The target is a spore coat protein from Bacillaceae.

Target sequence: MILPAVDLGLMAEHLSTHKGMLHKLKGYYSRATNAELKEIIGLQINVMRMHVKVMLQLINPYNQNSPEVTPLHALSDDPFRKKTGEPATAHDHAIALEARASAKNMAGDNFFSALLMKDNHVRNAHIQMALQQASLQEMYSRLIKRMGLGYTPHASINAQIGTYQHFEQLF

Starting binder: MTEFEKLKAQIDKMSGNEAYDFMLKLLKEAKEITDLSPEGEEKYDTLRKARFEARDKFVASDD

Predicted starting complex, target first:
Amino acid sequence: MILPAVDLGLMAEHLSTHKGMLHKLKGYYSRATNAELKEIIGLQINVMRMHVKVMLQLINPYNQNSPEVTPLHALSDDPFRKKTGEPATAHDHAIALEARASAKNMAGDNFFSALLMKDNHVRNAHIQMALQQASLQEMYSRLIKRMGLGYTPHASINAQIGTYQHFEQLF
Amino acid sequence: MTEFEKLKAQIDKMSGNEAYDFMLKLLKEAKEITDLSPEGEEKYDTLRKARFEARDKFVASDD
Repeated sequence: MILPAVDLGLMAEHLSTHKGMLHKLKGYYSRATNAELKEIIGLQINVMRMHVKVMLQLINPYNQNSPEVTPLHALSDDPFRKKTGEPATAHDHAIALEARASAKNMAGDNFFSALLMKDNHVRNAHIQMALQQASLQEMYSRLIKRMGLGYTPHASINAQIGTYQHFEQLF
Repeated sequence: MTEFEKLKAQIDKMSGNEAYDFMLKLLKEAKEITDLSPEGEEKYDTLRKARFEARDKFVASDD
């Protein structure tokens, strides 16, 4: 399959980023001590290696098959997610914050690139890749909240009522 | 020699990338286990321990 030049160029950039990110995640996995954190990092490594495989299959001009993005649940070992591990350290928290930011950036980058891509198979694969990184970002966010380190102030009930009333009248 | 010890010996001879691919193979095998007896649970646990060894081998590698 011959690709649009923009699709090839964007995937080449994403592949380079994946190389560096996978190296960083391996370091995080080695240094993390909280069991849930290690499992989310391990899952992100699995996901990103699968994304690399899919992109290489899309780039290979002799590939006659349309590669599929593997569903997230097929890359996860749910039984070991039930283990309670060591309490999270400050080091674990720093890793979780950075890994969450990395997942956010990857999700955004993949989605933005998908909207520029011209081949439907390449585009749809990158949308799925973006959604998987978004799911990983949510997993890190929930872990950070369980670490007791999230701060989420809420709007007042009056601000919500006022906003609702203002916009309801316009539509 | 336990089944885990046999699997660990295999993993010890692998490159990081080979260990990663083996980890995914073991994950697929584990998901196919439907036997809920103690024997089935032991098989699942053996594969889980081996998957952790294979993942650790990959993580420690330059691959």

All structures and binding effects described here are computed predictions, not laboratory measurements.

## Trial 1: Positions 51 and 58

Problem: Binder Arg51 forms a salt bridge with target Asp77, and binder Phe58 rests against target Lys26 and Arg49. What follows from Arg51 to Val with Phe58 to Glu?

Solution: The pair is expected to hurt greatly, leaving no reliable binding pose. Losing the salt bridge, the ring or both could be responsible.

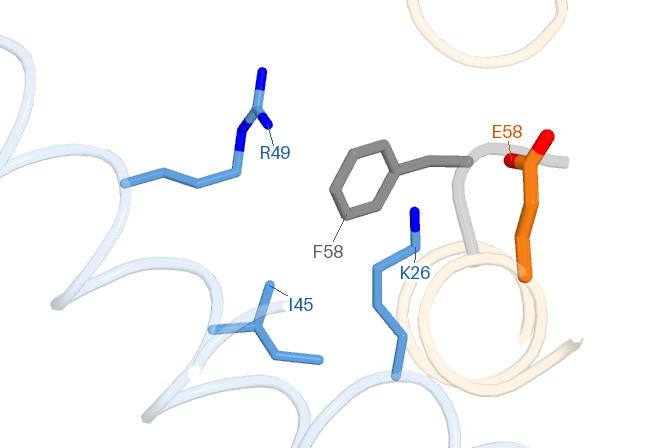
Phe58 to Glu is overlaid on the parent pose near target Lys26, Ile45 and Arg49, with the old side chain gray, the new orange and the target blue. Dashes in these pictures mark polar contacts in a single prediction; the text follows the consensus of the predictions, so the two can differ.

## Trial 2: Positions 20 and 58

Problem: Binder Tyr20 hydrogen-bonds to target Asn46 and touches Arg49, while binder Phe58 lies on target Lys26 and Arg49. What do Tyr20 to Phe and Phe58 to Tyr do?

Solution: They are expected to help, and this becomes the parent sequence. Phe20 keeps its packing without the hydrogen bond, and Tyr58 also reaches target Ile45. Broader packing may contribute, though neither mutation is isolated.

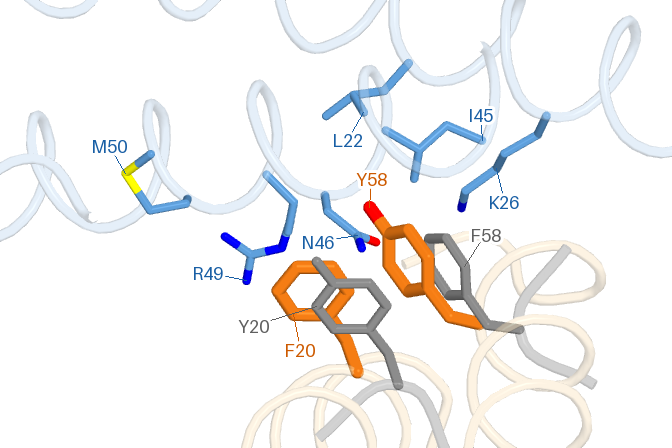
Tyr20 to Phe and Phe58 to Tyr appear with target Lys26, Ile45, Asn46 and Arg49.

## Trial 3: Positions 17 and 20

Problem: Binder Asn17 now grazes target Arg49, and binder Phe20 contacts target Asn46 and Arg49. How do Asn17 to Gln and Phe20 to Tyr fare?

Solution: Little change is expected, so the parent stays. Both new residues make hydrogen bonds, but binder Tyr58 loses contact with target Ile45, possibly offsetting them.

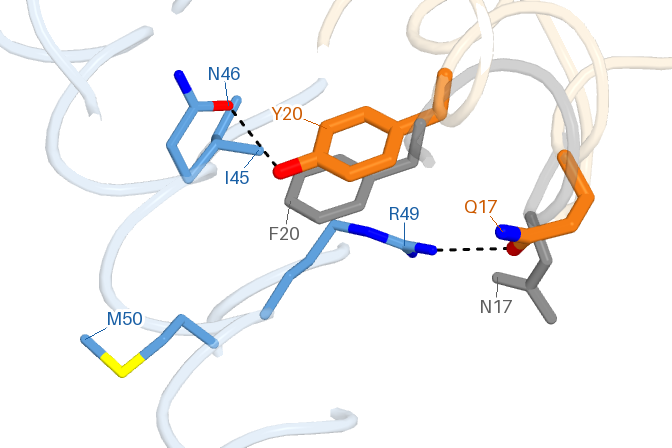
Asn17 to Gln and Phe20 to Tyr are shown beside target Asn46 and Arg49.

## Trial 4: Positions 44 and 55

Problem: Binder Tyr44 touches target Asp78 and Arg81. Binder Arg55 contacts target Tyr29 and Gly42 and pairs with Glu39. What about Tyr44 to Arg with Arg55 to Ser?

Solution: These mutations are expected to hurt and are dropped. Arg44 finds no lasting partner and Ser55 only brushes target Tyr29, so either loss may matter.

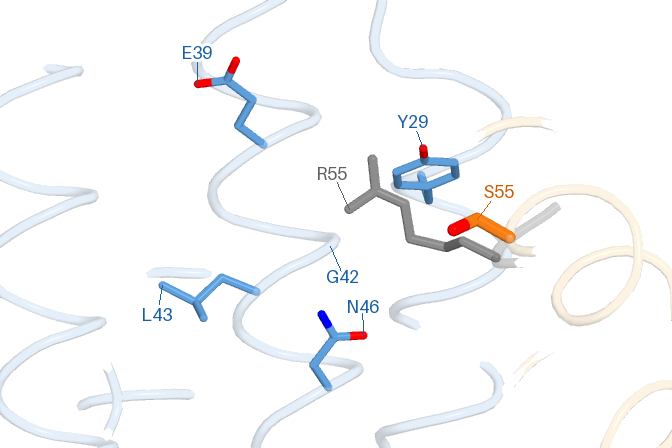
Arg55 to Ser is drawn with target Tyr29, Glu39 and Gly42.

## Trial 5: Position 58

Problem: Binder Tyr58 sits against target Lys26, Ile45 and Arg49. What is the effect of Tyr58 to Asp?

Solution: It is expected to hurt badly, and no dependable pose emerges. Despite the positive neighbors, a small acid apparently cannot replace a ring lying along their hydrocarbon stems.

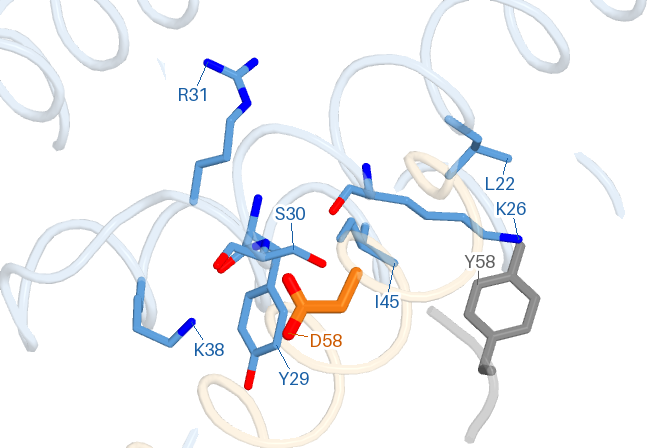
Tyr58 to Asp is overlaid on the parent pose near target Lys26 and Ile45.

## Trial 6: Position 27

Problem: Binder Leu27 nestles against target Leu75. Does Leu27 to Ile matter?

Solution: The expected effect is neutral, and leucine stays. Isoleucine keeps the contact, probably because it is similarly sized and hydrophobic.

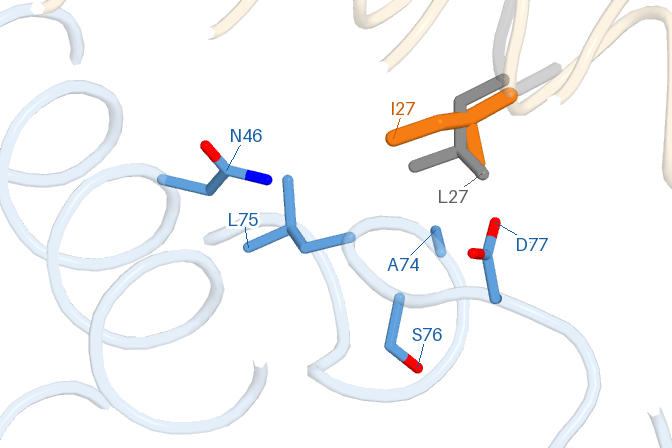
Leu27 to Ile is shown near target Ala74, Leu75 and Ser76.

## Trial 7: Position 36

Problem: Binder Leu36, in a loop, skims target Arg81. What does Leu36 to Pro do?

Solution: It is expected neither to help nor to hurt, and is not kept. Proline makes no stable contact, but there was probably little to lose.

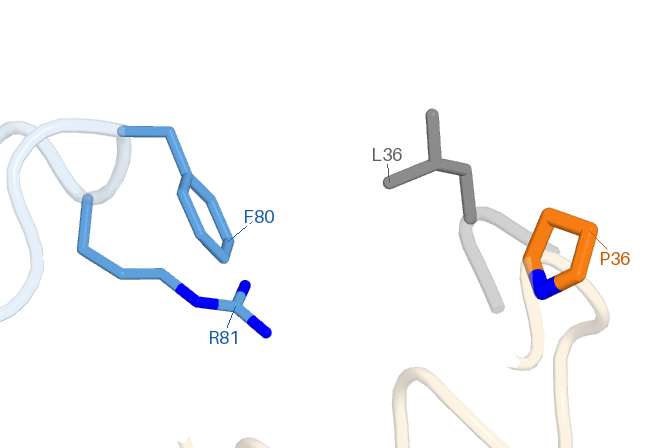
Leu36 to Pro appears with target Phe80 and Arg81.

## Trial 8: Position 58

Problem: The binder's Tyr58 covers target Lys26, Ile45 and Arg49. How does Tyr58 to Ile compare?

Solution: This mutation is expected to hurt severely, and the model cannot place the binder reliably. Hydrophobicity alone seems insufficient, pointing to a need for a broad, flat ring.

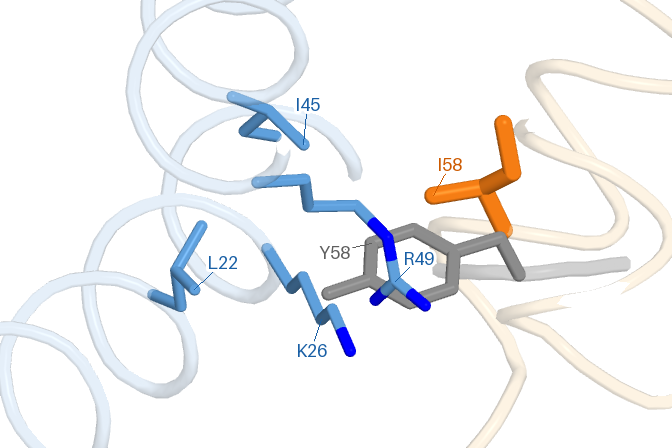
Tyr58 to Ile is drawn with target Leu22, Lys26, Ile45 and Arg49.

## Trial 9: Positions 51, 56 and 61

Problem: Binder Arg51 pairs with target Asp77, binder Asp56 grazes target Tyr29, and the binder's Ser61 backbone hydrogen-bonds to target Lys26. What comes of Arg51 to Lys, Asp56 to Val and Ser61 to Trp?

Solution: Together they are expected to hurt greatly, with no trustworthy pose. Tryptophan might crowd target Lys26, but the mutations cannot be separated.

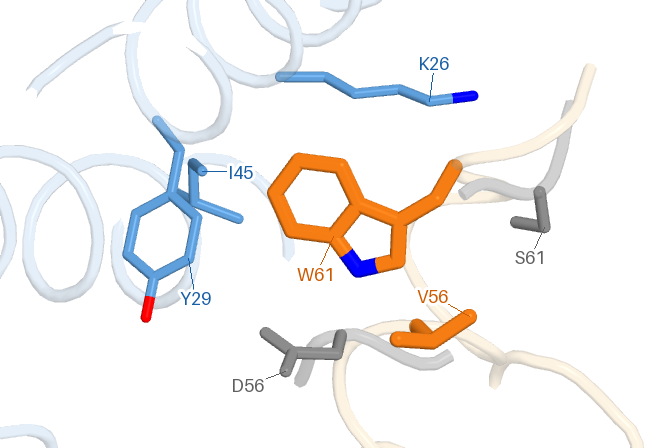
Asp56 to Val and Ser61 to Trp are shown with target Lys26, Tyr29 and Ile45.

## Trial 10: Position 59

Problem: Binder Val59 fits against target Lys26 and Tyr29. What happens with Val59 to Ile?

Solution: The mutation is expected to hurt, so valine remains. Ile59 also reaches target Ile45, but binder Arg55 loses target Glu39 and Gly42. The extra bulk may disturb the neighboring fit.

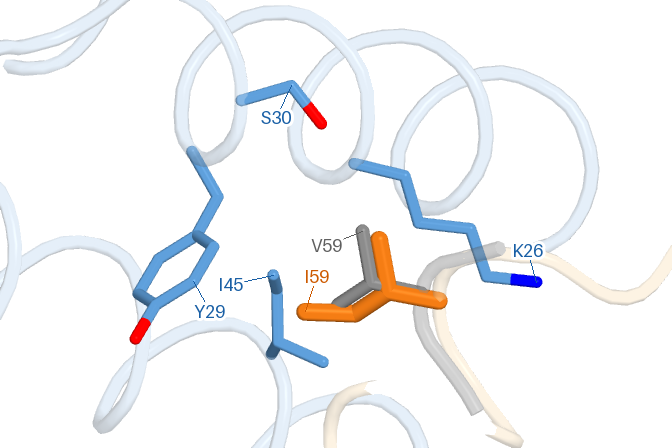
Val59 to Ile appears beside target Lys26, Tyr29 and Ile45.

## Trial 11: Position 52

Problem: Binder Phe52 leans on target Glu39. What does Phe52 to His change?

Solution: No real difference is expected, and the parent stands. Histidine only brushes target Glu39 and Asp77, suggesting that the old contact contributes little.

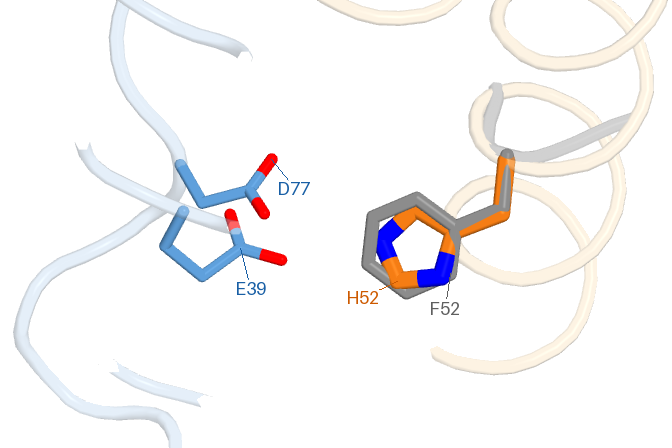
Phe52 to His is drawn with target Glu39 and Asp77.

## Trial 12: Position 30

Problem: Binder Ala30, in the second helix, has no lasting target contact. How does Ala30 to Gly fare?

Solution: It is expected to help, giving a new parent sequence. Glycine makes no stable contact either, and a few polar interactions elsewhere disappear. The contacts do not explain the gain.

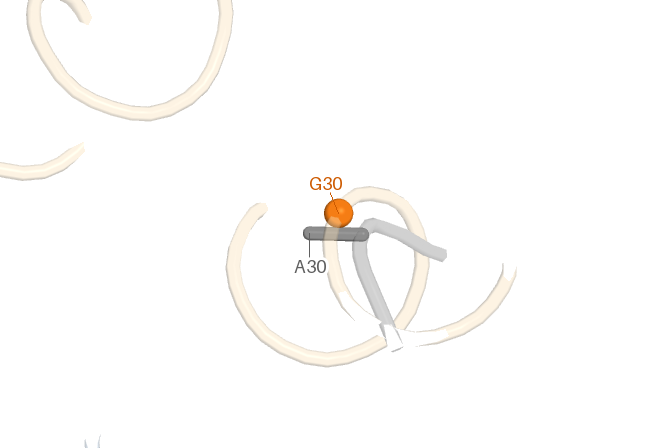
Ala30 to Gly is shown with no target residue close enough to draw.

## Trial 13: Positions 23, 44 and 51

Problem: Binder Met23 grazes target Asn46, binder Tyr44 touches target Arg81, and binder Arg51 pairs with target Asp77. What follows from Met23 to Asp, Tyr44 to Met and Arg51 to Lys?

Solution: The trio is expected to help and enters the parent sequence. Asp23 has no steady partner, and Lys51 keeps the salt bridge. Binder Met44, Lys51 and Leu27 all now touch target Phe80. Enclosing that ring plausibly explains the gain, though no single mutation can be credited.

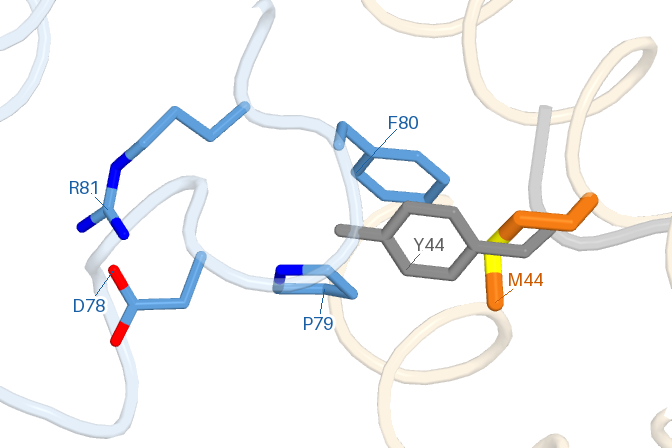
Tyr44 to Met appears with target Pro79, Phe80 and Arg81.

## Trial 14: Positions 20, 48 and 55

Problem: Binder Phe20 contacts target Asn46 and Arg49, and binder Arg48 lies on target Phe80 near the like-charged Lys82. Binder Arg55 touches target Tyr29 and now pairs with Asp77. What about Phe20 to Leu, Arg48 to Gln and Arg55 to Gly?

Solution: They are expected to hurt badly, leaving the pose unresolved. Any relief of repulsion is probably outweighed by lost packing and a lost salt bridge.

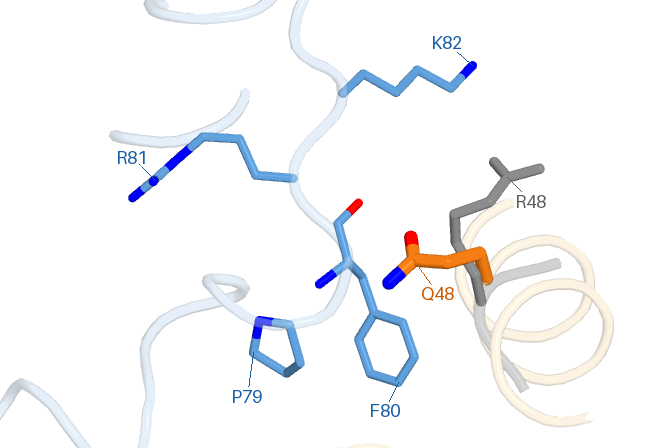
Arg48 to Gln is overlaid on the parent pose near target Phe80 and Lys82.

## Trial 15: Positions 24 and 62

Problem: Binder Leu24 skims target Asn46 and Leu75, and binder Asp62 skims target Lys19 and Lys26. Do Leu24 to Met and Asp62 to Ser matter?

Solution: Binding is expected to hold steady, and neither is kept. Met24 settles against target Asn46 and the Ser62 backbone bonds to target Lys19, apparently minor additions.

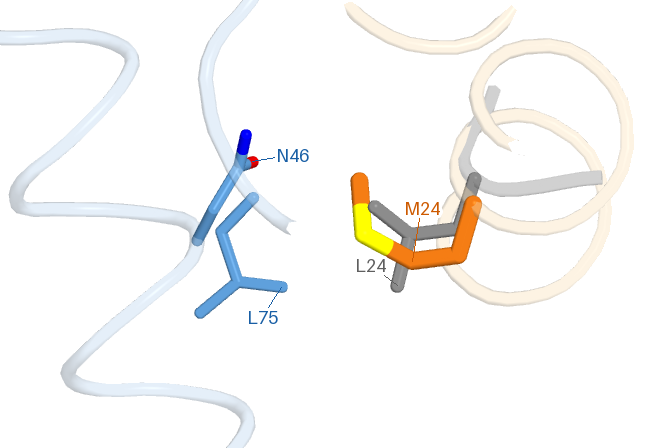
Leu24 to Met is shown with target Asn46 and Leu75.

## Trial 16: Position 32

Problem: Binder Glu32 has no stable target partner. What does Glu32 to Ala do?

Solution: No appreciable effect is expected, so the parent stays. Alanine also lacks a partner, likely because the position lies outside the interface.

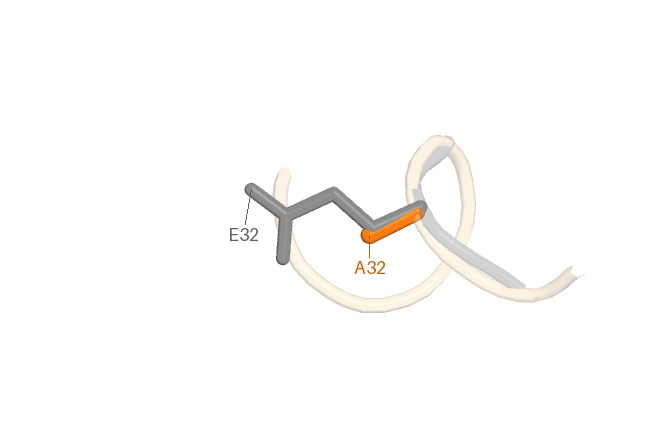
Glu32 to Ala is drawn without any nearby target residue.

## Trial 17: Positions 27, 48 and 55

Problem: Binder Leu27 contacts target Leu75, Ser76, Pro79 and Phe80. Binder Arg48 touches target Phe80, and binder Arg55 pairs with target Asp77. How do Leu27 to Arg, Arg48 to Ile and Arg55 to Lys fare?

Solution: The set is expected to hurt severely, with no convincing pose. A charge in the hydrophobic site at 27 is one suspect, though the other mutations may contribute.

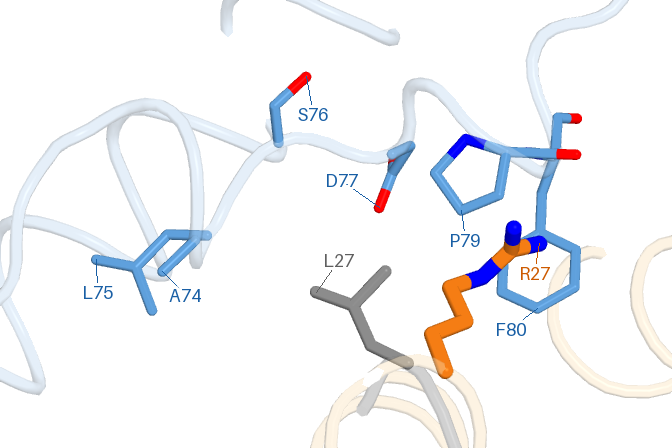
Leu27 to Arg is overlaid on the parent pose near target Leu75, Pro79 and Phe80.

## Trial 18: Positions 47 and 58

Problem: Binder Leu47 rests on target Phe80, and binder Tyr58 on target Lys26 and Arg49. What comes of Leu47 to Ala with Tyr58 to Met?

Solution: These are expected to hurt greatly, and no reliable pose results. Ring loss at 58 fits the earlier pattern, but shortening residue 47 may also matter.

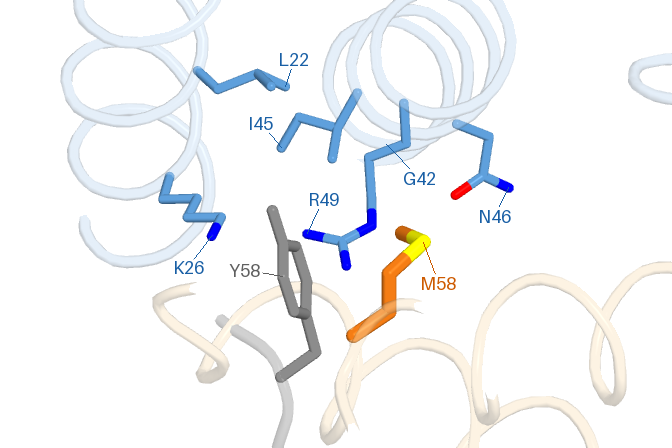
Tyr58 to Met appears with target Lys26, Ile45 and Arg49.

## Trial 19: Positions 27, 52 and 62

Problem: Binder Leu27 lies against target Leu75 and Phe80, binder Phe52 against target Asp77 and Phe80, and binder Asp62 grazes target Lys19 and Lys26. What do Leu27 to His, Phe52 to Leu and Asp62 to Gln do?

Solution: They are expected to hurt badly and are discarded. His27 bonds to the target's Ser76 backbone and Gln62 to target Lys19. However, neither His27 nor Leu52 packs against target Phe80, and both salt bridges to target Asp77 vanish, probably outweighing the new bonds.

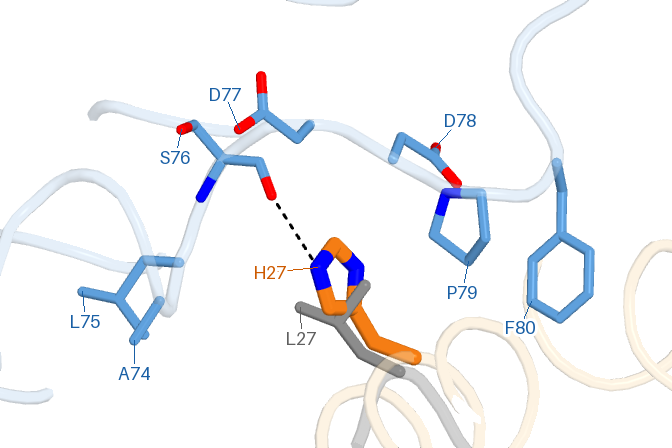
Leu27 to His is shown with target Leu75, Ser76, Pro79 and Phe80.

## What the predictions favor

The best design carries Tyr20 to Phe, Met23 to Asp, Ala30 to Gly, Tyr44 to Met, Arg51 to Lys and Phe58 to Tyr. It is predicted to bind far better than the start, with a confidently modelled interface.

Final binder: MTEFEKLKAQIDKMSGNEAFDFDLKLLKEGKEITDLSPEGEEKMDTLRKAKFEARDKYVASDD

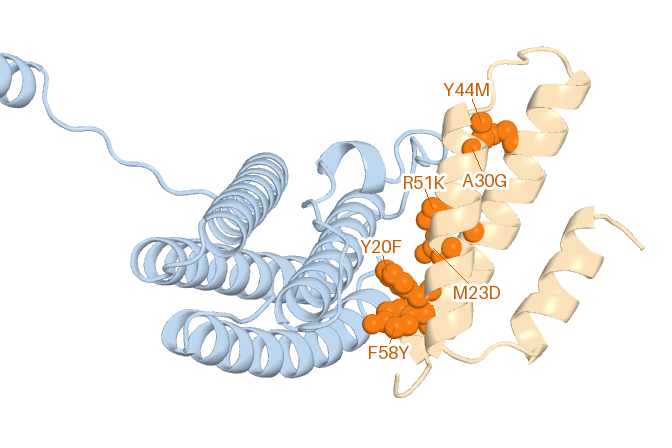
The final complex shows the target in pale blue, the binder in pale orange and the mutated side chains as orange spheres.

Along the target's helices, the predictions favor aromatic rings at binder position 58, against target Lys26 and Arg49, and at binder position 20, against target Asn46 and Arg49. Beside target Tyr29, binder position 59 prefers valine to the larger isoleucine.

At the target's loop, they favor surrounding Phe80 with binder Leu27, Met44, Leu47 and Phe52 and the stems of Arg48 and Lys51. Positive side chains at binder positions 51 and 55 pair with target Asp77, while binder Lys31 hydrogen-bonds to the backbone of target His73 and Ser76.

The clearest thing to avoid is a nonaromatic residue at binder position 58. Polar residues at 27 and shortened ones at 55 also look unfavorable, though they appear only alongside other mutations. Extra hydrogen bonds bring no dependable predicted gain, and seem a poor trade for packing.